The target is a protein from a Clostridiales bacterium, annotated as containing a ribosomal protein eL8/eL30/eS12/Gadd45 domain, and the sequence used here may be just one domain of it.

Target sequence: MLNEDKPYHLISLAYKGGNLVTGTELCRSAISKGKAKLVLLSGDCSDNTRKLFTDKCLHKGIPIRIFGTKSRLGRAVGKVDRAVAAVLDEGFSREILKLIDT

The site centres on the target's strand from I64 to F67 and the loop leading into it, G61 to P63. Helical residues R50, T54 and L58 line one side, with G43 nearby, and the C-terminal stretch from K98 to T102 lines the other. The binder is a nanobody of 119 residues, numbered sequentially along the chain rather than by an antibody scheme.

Starting nanobody: QVKLQESGGGLVQPGGSLRLSCASSVPISLFISMGWYRQAPGKQRELVAGISVLGTTRYADSVKGRFTISRDDAKNTVFLQMNSLTTEDTAVYYCNAALGAGPDGVYYWGQGTQVTVSS

Co-folded model of the target and the binder:
Amino acid sequence: MLNEDKPYHLISLAYKGGNLVTGTELCRSAISKGKAKLVLLSGDCSDNTRKLFTDKCLHKGIPIRIFGTKSRLGRAVGKVDRAVAAVLDEGFSREILKLIDT
Amino acid sequence: QVKLQESGGGLVQPGGSLRLSCASSVPISLFISMGWYRQAPGKQRELVAGISVLGTTRYADSVKGRFTISRDDAKNTVFLQMNSLTTEDTAVYYCNAALGAGPDGVYYWGQGTQVTVSS
């Protein structure tokens, strides 16, 4: 497995276990309710989506990372293109960050 | 709103030292990397030093061995220790913070602090 694929493997596991949500509305809700532990933003998302989530996460003190593509995130969660995901579990959050921040 | 505020610039003689600070209005642990860039009059802005959230550093060749970047997460501050300064180090120094790399990244910039190395 290529290093670039390792974060998406954990994203898939988090999604299957109910520890990750995707989509603009669910992620905004998870951030507002304090459930989001990490937000993942695809690099090819719209400028509006990028600004919305970066502003919201930095205001709330929630880690956010921009990497990869909408197509790859969508595949990880069994959907078409996905611009954003929110990880709801601290353990998954920490492990995914380790892989991205290498 | 993210604010990065540089301080510690000023006038110094060749061979002298300065320590720059960059204070962040948000925890610096939220950024994947932070760093210092500089721009001298009539020149392009260039990377001076960077530090990742994991503590990995990198330096421009022109400053290796003389400058040291560090971070203090408890103070939300990144530092640049500048030793053995020469007139070629004269520039405005800018703090930078990033949430990603490349053209798709989100970058924040400070207003800059002037460093002048002169006899």
């Amino acid at each position: 497995m290529l290093n670039e694929d390792k974060p998406y493997h954990l994203i898939s596991l988090a999604y299957k276990g109910g520890n990750l949500v995707t989509g603009t509305e669910l992620c905004r809700s998870a951030i507002s309710k304090g459930k989001a532990k990490l937000v993942l933003l695809s690099g090819d998302c719209s400028d509006n989506t990028r600004k919305l989530f970066t502003d919201k996460c930095l205001h709330k003190g929630i880690p956010i990372r921009i990497f990869g593509t909408k197509s790859r995130l969508g595949r990880a969660v069994g959907k078409v293109d996905r611009a954003v995901a929110a990880v709801l579990d601290e353990g998954f959050s920490r492990e995914i960050l380790k892989l991205i921040d290498t | 709103q993210v604010k990065l505020q540089e301080s510690g610039g000023g006038l110094v003689q060749p061979g002298g030292s300065l320590r720059l600070s960059c204070a962040s209005s948000v925890p610096i642990s939220l950024f994947i990397s932070m760093g210092w860039y500089r721009q001298a009059p009539g020149k392009q802005r260039e990377l001076v030093a960077g530090i990742s959230v994991l503590g990995t550093t990198r330096y421009a060749d022109s400053v290796k061995g003389r400058f040291t970047i560090s971070r203090d997460d408890a103070k939300n501050t990144v530092f640049l220790q500048m030793n053995s300064l020469t007139t070629e180090d004269t520039a405005v120094y800018y703090c930078n913070a990033a949430l990603g790399a490349g053209p798709d990244g989100v970058y924040y910039w400070g207003q800059g602090t002037q460093v002048t190395v002169s006899s």

All the structures and binding effects described here are inferred by computation, not observed in an experiment.

At the outset, the binder's L99 in CDR3 rests against target T54, L58 and I64 and pairs its backbone with I66, while V106 lies on target R50 and I66. L30 in CDR1 covers target L58, G61 and P63, and its backbone hydrogen-bonds to R65. Binder V2 and Y108 also reach target L58, and binder I32, V53 and L54 gather around target D101. Each trial alters the parent, meaning the best design so far, and is compared with it. Changes always refer to binder residues.

Trial 1 makes V53T in CDR2, and predicted affinity is essentially unchanged. The valine packs against target D101, whereas the threonine only grazes D101 and R65. Threonine has much the same shape and adds a hydroxyl, but here that group finds no hydrogen-bond partner on the target. The parent stays.

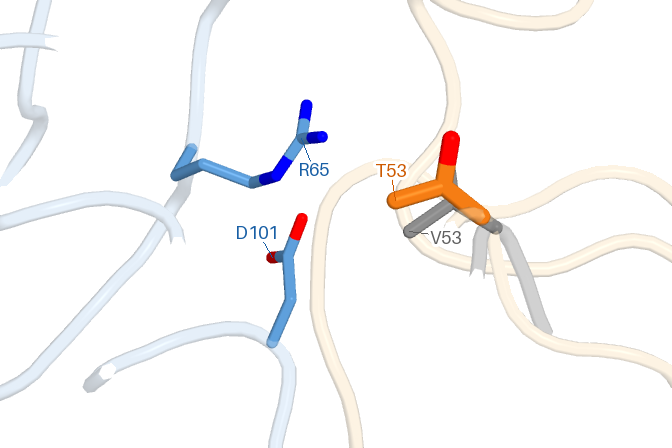
V53T beside target R65 and D101, with the old side chain in gray, the new one in orange and target residues in blue. The close-ups each come from a single predicted structure, whose polar contacts are dashed; the description keeps to bonds found in a majority of the models.

Trial 2 combines I32R in CDR1 with A101V in CDR3 and comes out far ahead in the prediction. The isoleucine simply lies against target R65 and D101. Arginine keeps that packing, forms a salt bridge with D101 and hydrogen-bonds to the backbone of target I100 and T102, a natural use of a long, positive side chain next to a carboxylate and backbone carbonyls. Binder position 101 has no stable contact as either alanine or valine, although nearby L99 now packs against target I66. The contacts point to the arginine, but the trial does not separate the changes. Both are carried forward.

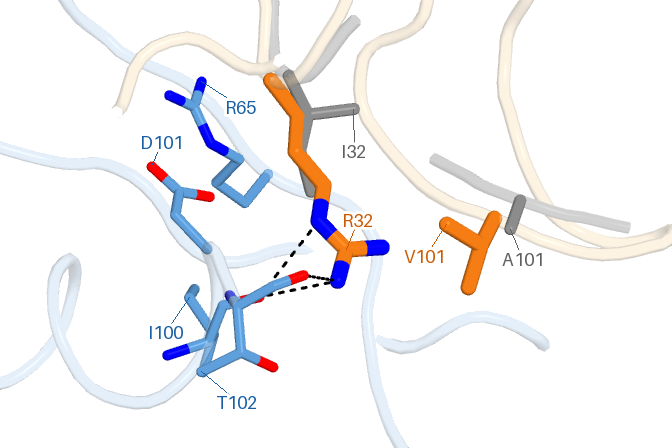
I32R and A101V, shown with target R65, I100, D101 and T102.

In trial 3, D104E in CDR3 is computed to be unfavorable. The aspartate sits against target G43, with its backbone hydrogen-bonded to R50. Glutamate still reaches G43, but the bond to R50 is gone. The charge is the same, so the extra length probably disturbs how this turn of the loop sits. The aspartate remains.

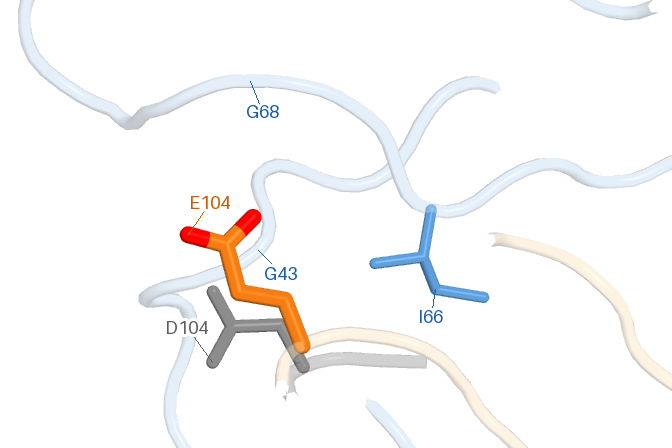
D104E with target G43, I66 and G68.

With S29I in CDR1, trial 4 finishes level with the parent in the prediction. Serine and isoleucine alike only brush target R65, so the added hydrocarbon seems to have little to bury itself against. The change is not kept.

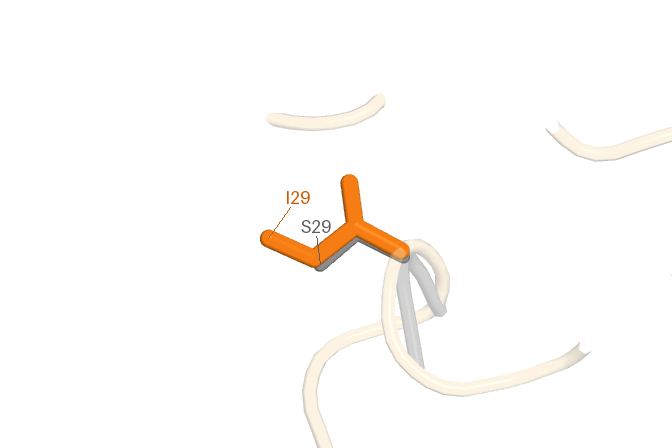
S29I, with no target residue close enough to be drawn.

Trial 5 introduces L54F in CDR2, which is computed to be neutral. The leucine contacts target D101, and the ring extends to L97 and K98 as well. That wider coverage brings no evident benefit, and the leucine stays.

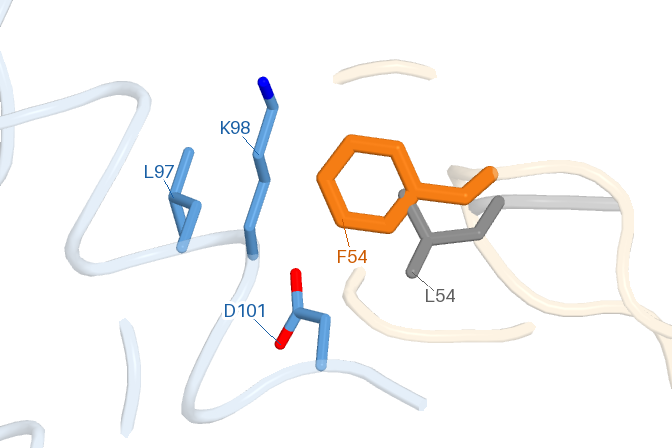
L54F next to target L97, K98 and D101.

Trial 6 brings together L30Y in CDR1 with L99Q and V106A in CDR3, and predicted affinity decreases sharply. Tyrosine 30 contacts target C57, L58 and G61 but gives up P63 and the backbone bond to R65. Glutamine 99 loses the leucine's hydrophobic seat and its backbone pairing with target I66, merely skimming T54 and R65, while alanine 106 no longer holds onto R50 or I66. The whole nanobody shifts: its V26, P27 and S29 find contacts around target L58 and G61, but R32 lets go of the target's C-terminal backbone. Disturbing several hydrophobic anchors at once probably unseats it, though their shares cannot be told apart. None of the changes is retained.

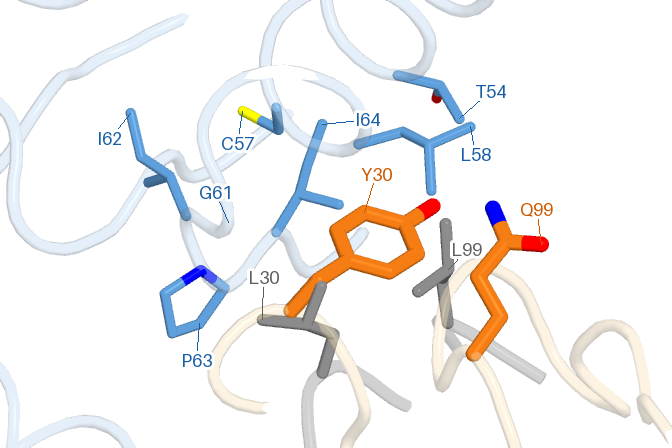
L30Y and L99Q among target T54, C57, L58 and G61 to I64.

F31I and R32Y in CDR1, together with L99Q, leave trial 7 far behind in the prediction. No reliable binding arrangement emerges, so there are no new contacts to read. In the parent, F31 only grazes target R65, whereas R32 ties down the C-terminal stretch and L99 anchors the helix and strand. Replacing residues on both sides of the site is a plausible cause, and the parent stands.

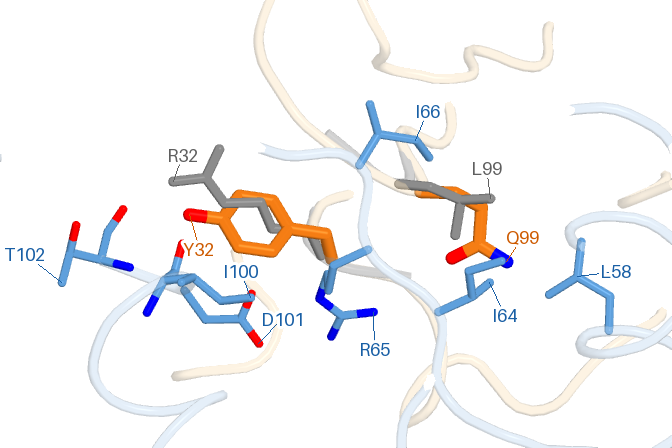
R32Y and L99Q, with the variant laid onto the parent's pose, beside target L58, I64 to I66 and I100 to T102.

Trial 8 makes V53T, D104G and Y108I, the last two in CDR3, and predicted affinity increases. This time threonine 53 hydrogen-bonds to target D101, where valine only packs. Glycine 104 gives up the contact with target G43 but preserves the backbone bond to R50, which needs no side chain. Isoleucine 108 has only a glancing contact with target L58, where the tyrosine rested, and binder L99 also eases off L58. Meanwhile binder F31 gains a backbone bond to target R65, and binder L54 reaches K98. Since V53T alone was neutral in an earlier parent, the gain may depend on the combination. All three changes enter the new parent.

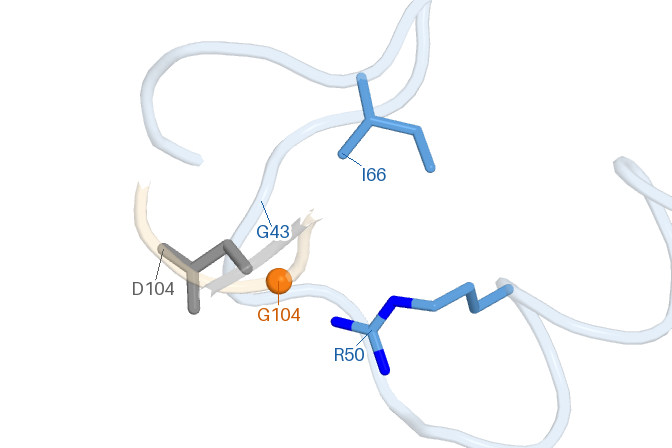
D104G with target G43, R50 and I66.

Trial 9 returns to L54F in this new setting, and predicted affinity again holds steady. The ring adds target L97 to the leucine's K98 and D101. Binder T53 packs against D101 and binder V101 pairs its backbone with target I66, but L99 loses target T54. In both parents the larger residue offers no net advantage, so leucine is retained.

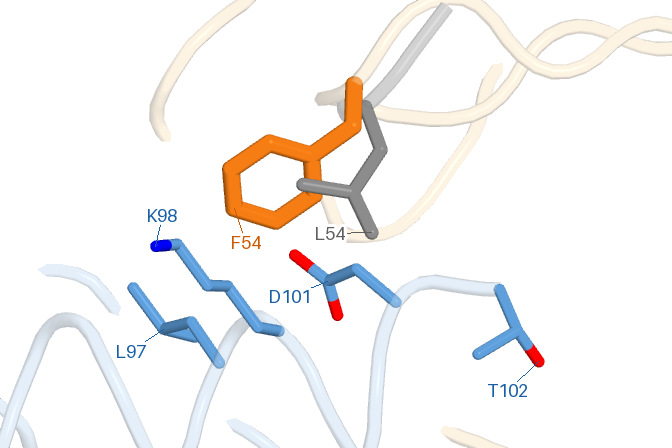
L54F alongside target L97, K98, D101 and T102.

For trial 10 the changes are R32Y, L54R and G104D, and the prediction is roughly a tie. Tyrosine 32 lies against target R65, I100 and D101 without the arginine's hydrogen bond to I100. Arginine 54 contacts D101 and T102 instead of K98 and D101, and aspartate 104 keeps the backbone bond to R50. Binder T53 loses its hydrogen bond and V106 its packing, while binder F31 settles on target L58 and Y107 on T54 and L58. The new packing, or the positive charge now offered to D101 from position 54, may offset the losses. The parent is unchanged.

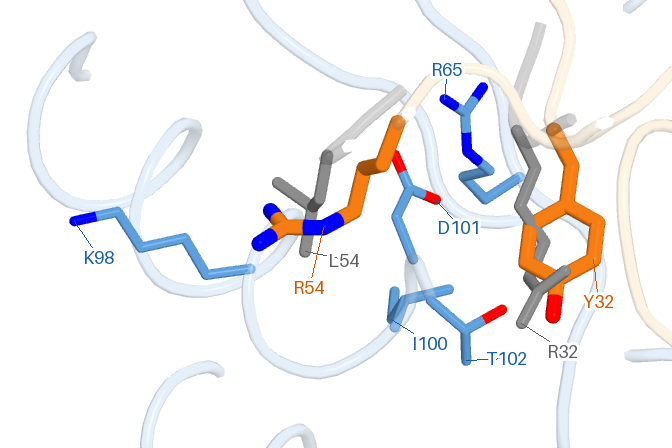
R32Y and L54R with target R65, K98, I100, D101 and T102.

Trial 11, G105R in CDR3, is computed to be favorable. The glycine has no lasting contact, and the arginine only brushes target I66, so direct contacts hardly explain the gain. Elsewhere, binder V101 gains a backbone hydrogen bond with I66 and binder L99 loses its packing on target I64. Replacing a flexible glycine may help the loop settle along the strand, although the same V101 bond appeared without benefit in trial 9. This variant becomes the parent.

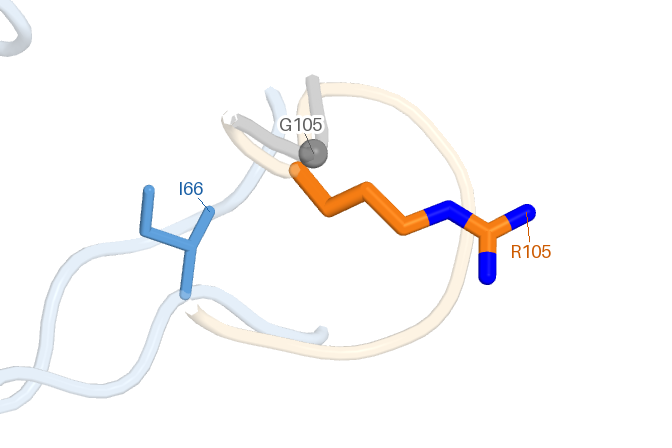
G105R near target I66.

Pairing L54R with V106W puts trial 12 far behind in the prediction. Arginine 54 only skims target K98 and D101, where leucine packs. Tryptophan 106 keeps target R50 but trades I66 for T54. Binder F31 and L99 gain some packing, yet binder S52 and T53 lose their hydrogen bonds to target D101, and V101 its pairing with I66. Because L54R was tolerated in trial 10, the bulky tryptophan is the likelier problem, though it is not tested alone. Both changes are dropped.

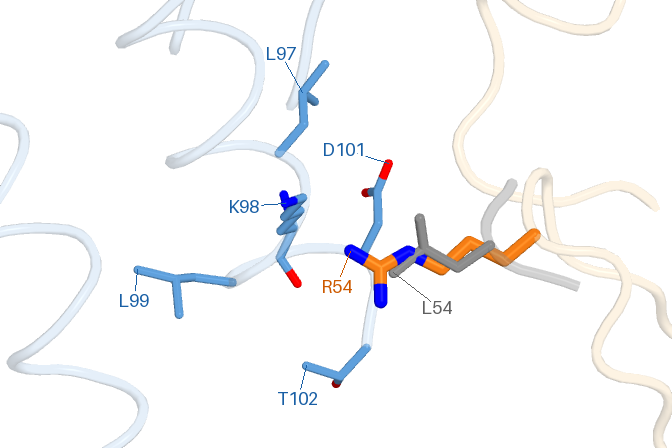
L54R with target L97, K98, L99, D101 and T102.

Trial 13 makes F31Y, G100S and G104E, a set computed to be strongly unfavorable. Tyrosine 31 loses the backbone bond to target R65, and serine 100 in CDR3 just grazes target I66, as the glycine does. Glutamate 104 has no stable contact and forfeits the bond to R50, echoing trial 3. Binder R32 forms a salt bridge with target D101, which this parent lacks, but its bond to I100 disappears, as do those from S52 and T53 to D101. The salt bridge apparently cannot make up for the lost network, and the parent stays.

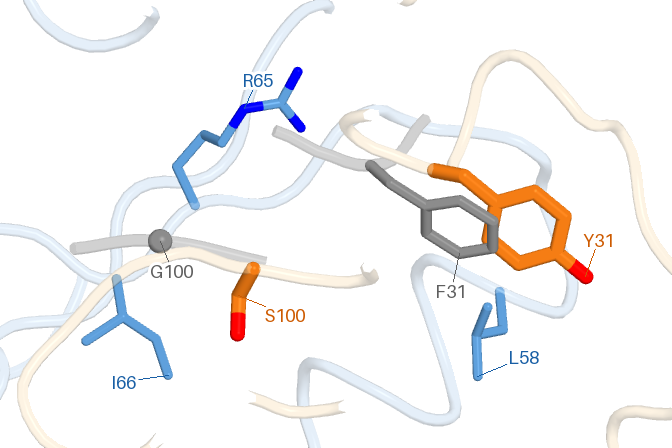
F31Y and G100S near target L58, R65 and I66.

In trial 14, R32I, V101A and G104D restore three starting residues, and predicted affinity decreases steeply. The model cannot place this variant with confidence. In the parent, these positions hydrogen-bond to target I100, I66 and R50, respectively. Aspartate 104 has been accommodated before, so undoing the pair from trial 2 is the more probable cause. The reversions are discarded.

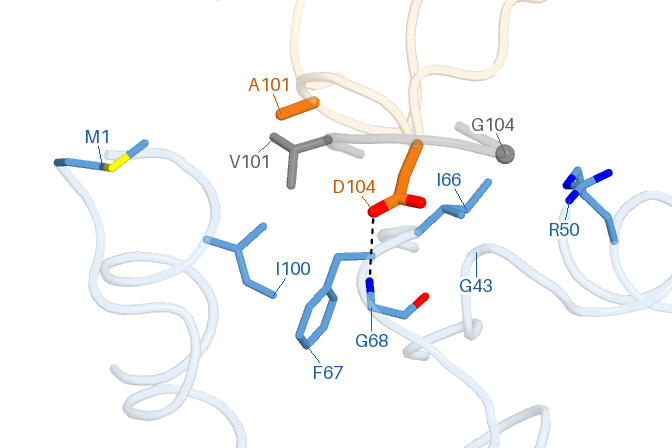
G104D and V101A with target M1, G43, R50, I66 to G68 and I100.

Trial 15 combines S52N and L54K in CDR2 with L99R and comes out far behind in the prediction, also without a dependable pose. In the parent, S52 hydrogen-bonds to the backbone of target D101, L54 packs on K98 and D101, and L99 sits on target T54 and L58 while pairing with I66. A long, charged residue seems ill suited to that largely hydrophobic seat, but the CDR2 changes could also contribute. None is kept.

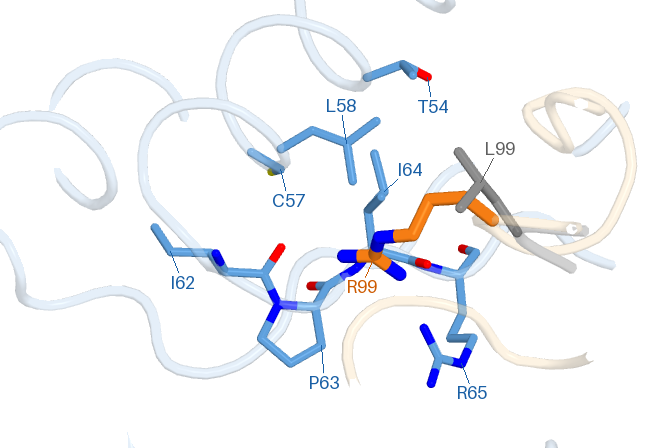
L99R, with the variant laid onto the parent's pose, among target T54, C57, L58 and I62 to R65.

Trial 16 makes R32F alone, and predicted affinity decreases. The ring packs against target R65, I100 and D101 but cannot donate the arginine's hydrogen bond to the I100 backbone. Binder S52 also loses its bond to D101 and binder L54 its contact with K98, while L99 regains target I64. This isolates a benefit of arginine over phenylalanine, probably from its polar end, although trial 10 suggests an aromatic residue can be accommodated when other positions change too. The arginine stays.

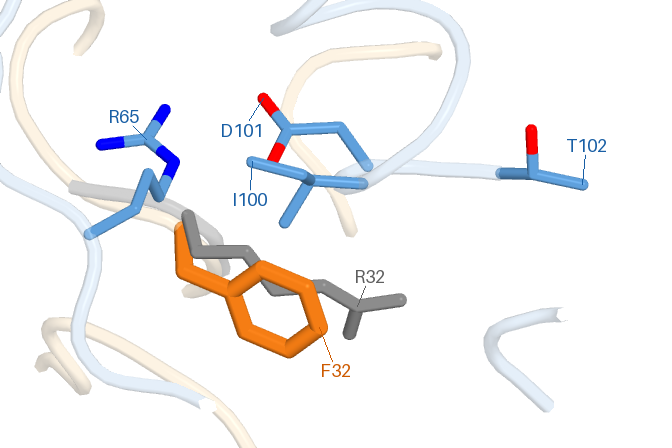
R32F with target R65, I100, D101 and T102.

The best design overall is the one from trial 11, carrying I32R, V53T, A101V, D104G, G105R and Y108I. It comes out far ahead of the starting nanobody in the prediction, with a confidently modelled interface.

Final nanobody: QVKLQESGGGLVQPGGSLRLSCASSVPISLFRSMGWYRQAPGKQRELVAGISTLGTTRYADSVKGRFTISRDDAKNTVFLQMNSLTTEDTAVYYCNAALGVGPGRVYIWGQGTQVTVSS

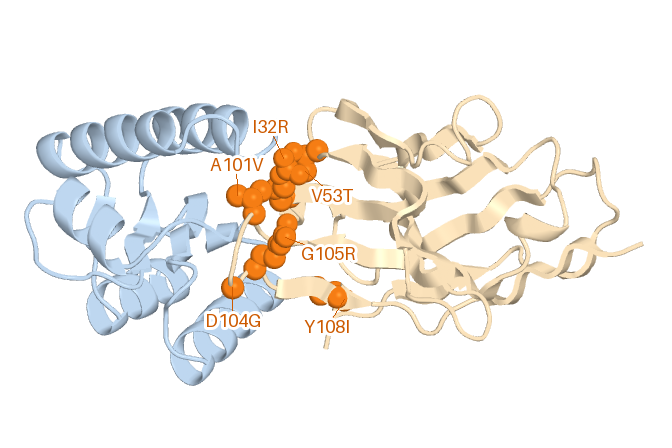
The final complex, with the target in pale blue, the binder in pale orange and side chains that differ from the start as orange spheres.

The predictions favor a binder that follows the target's strand with its backbone and grips the surface on either side. Binder L30 and F31 hydrogen-bond through their backbones to target R65, and binder L99 and V101 do so to I66. On the helical side, medium-sized hydrophobic residues fit: L30 over target L58 and G61 to P63, V2 on L58, L99 on T54 and L58, and V106 on R50 and I66. At the target's C-terminal end, the preference is for hydrogen-bond donors, with arginine at binder position 32 reaching the I100 backbone, and S52 and T53 engaging D101. In CDR3, glycine or aspartate at 104 can preserve the backbone bond to target R50, and arginine at 105 is favored over glycine despite little direct contact.

The predictions argue against glutamate at binder position 104 and phenylalanine at 32. Polar or charged replacements for L99, and much smaller or larger residues at 106, also look risky, though they appear only in combinations. Extra hydrophobic bulk at 29 or 54 brings no predicted gain.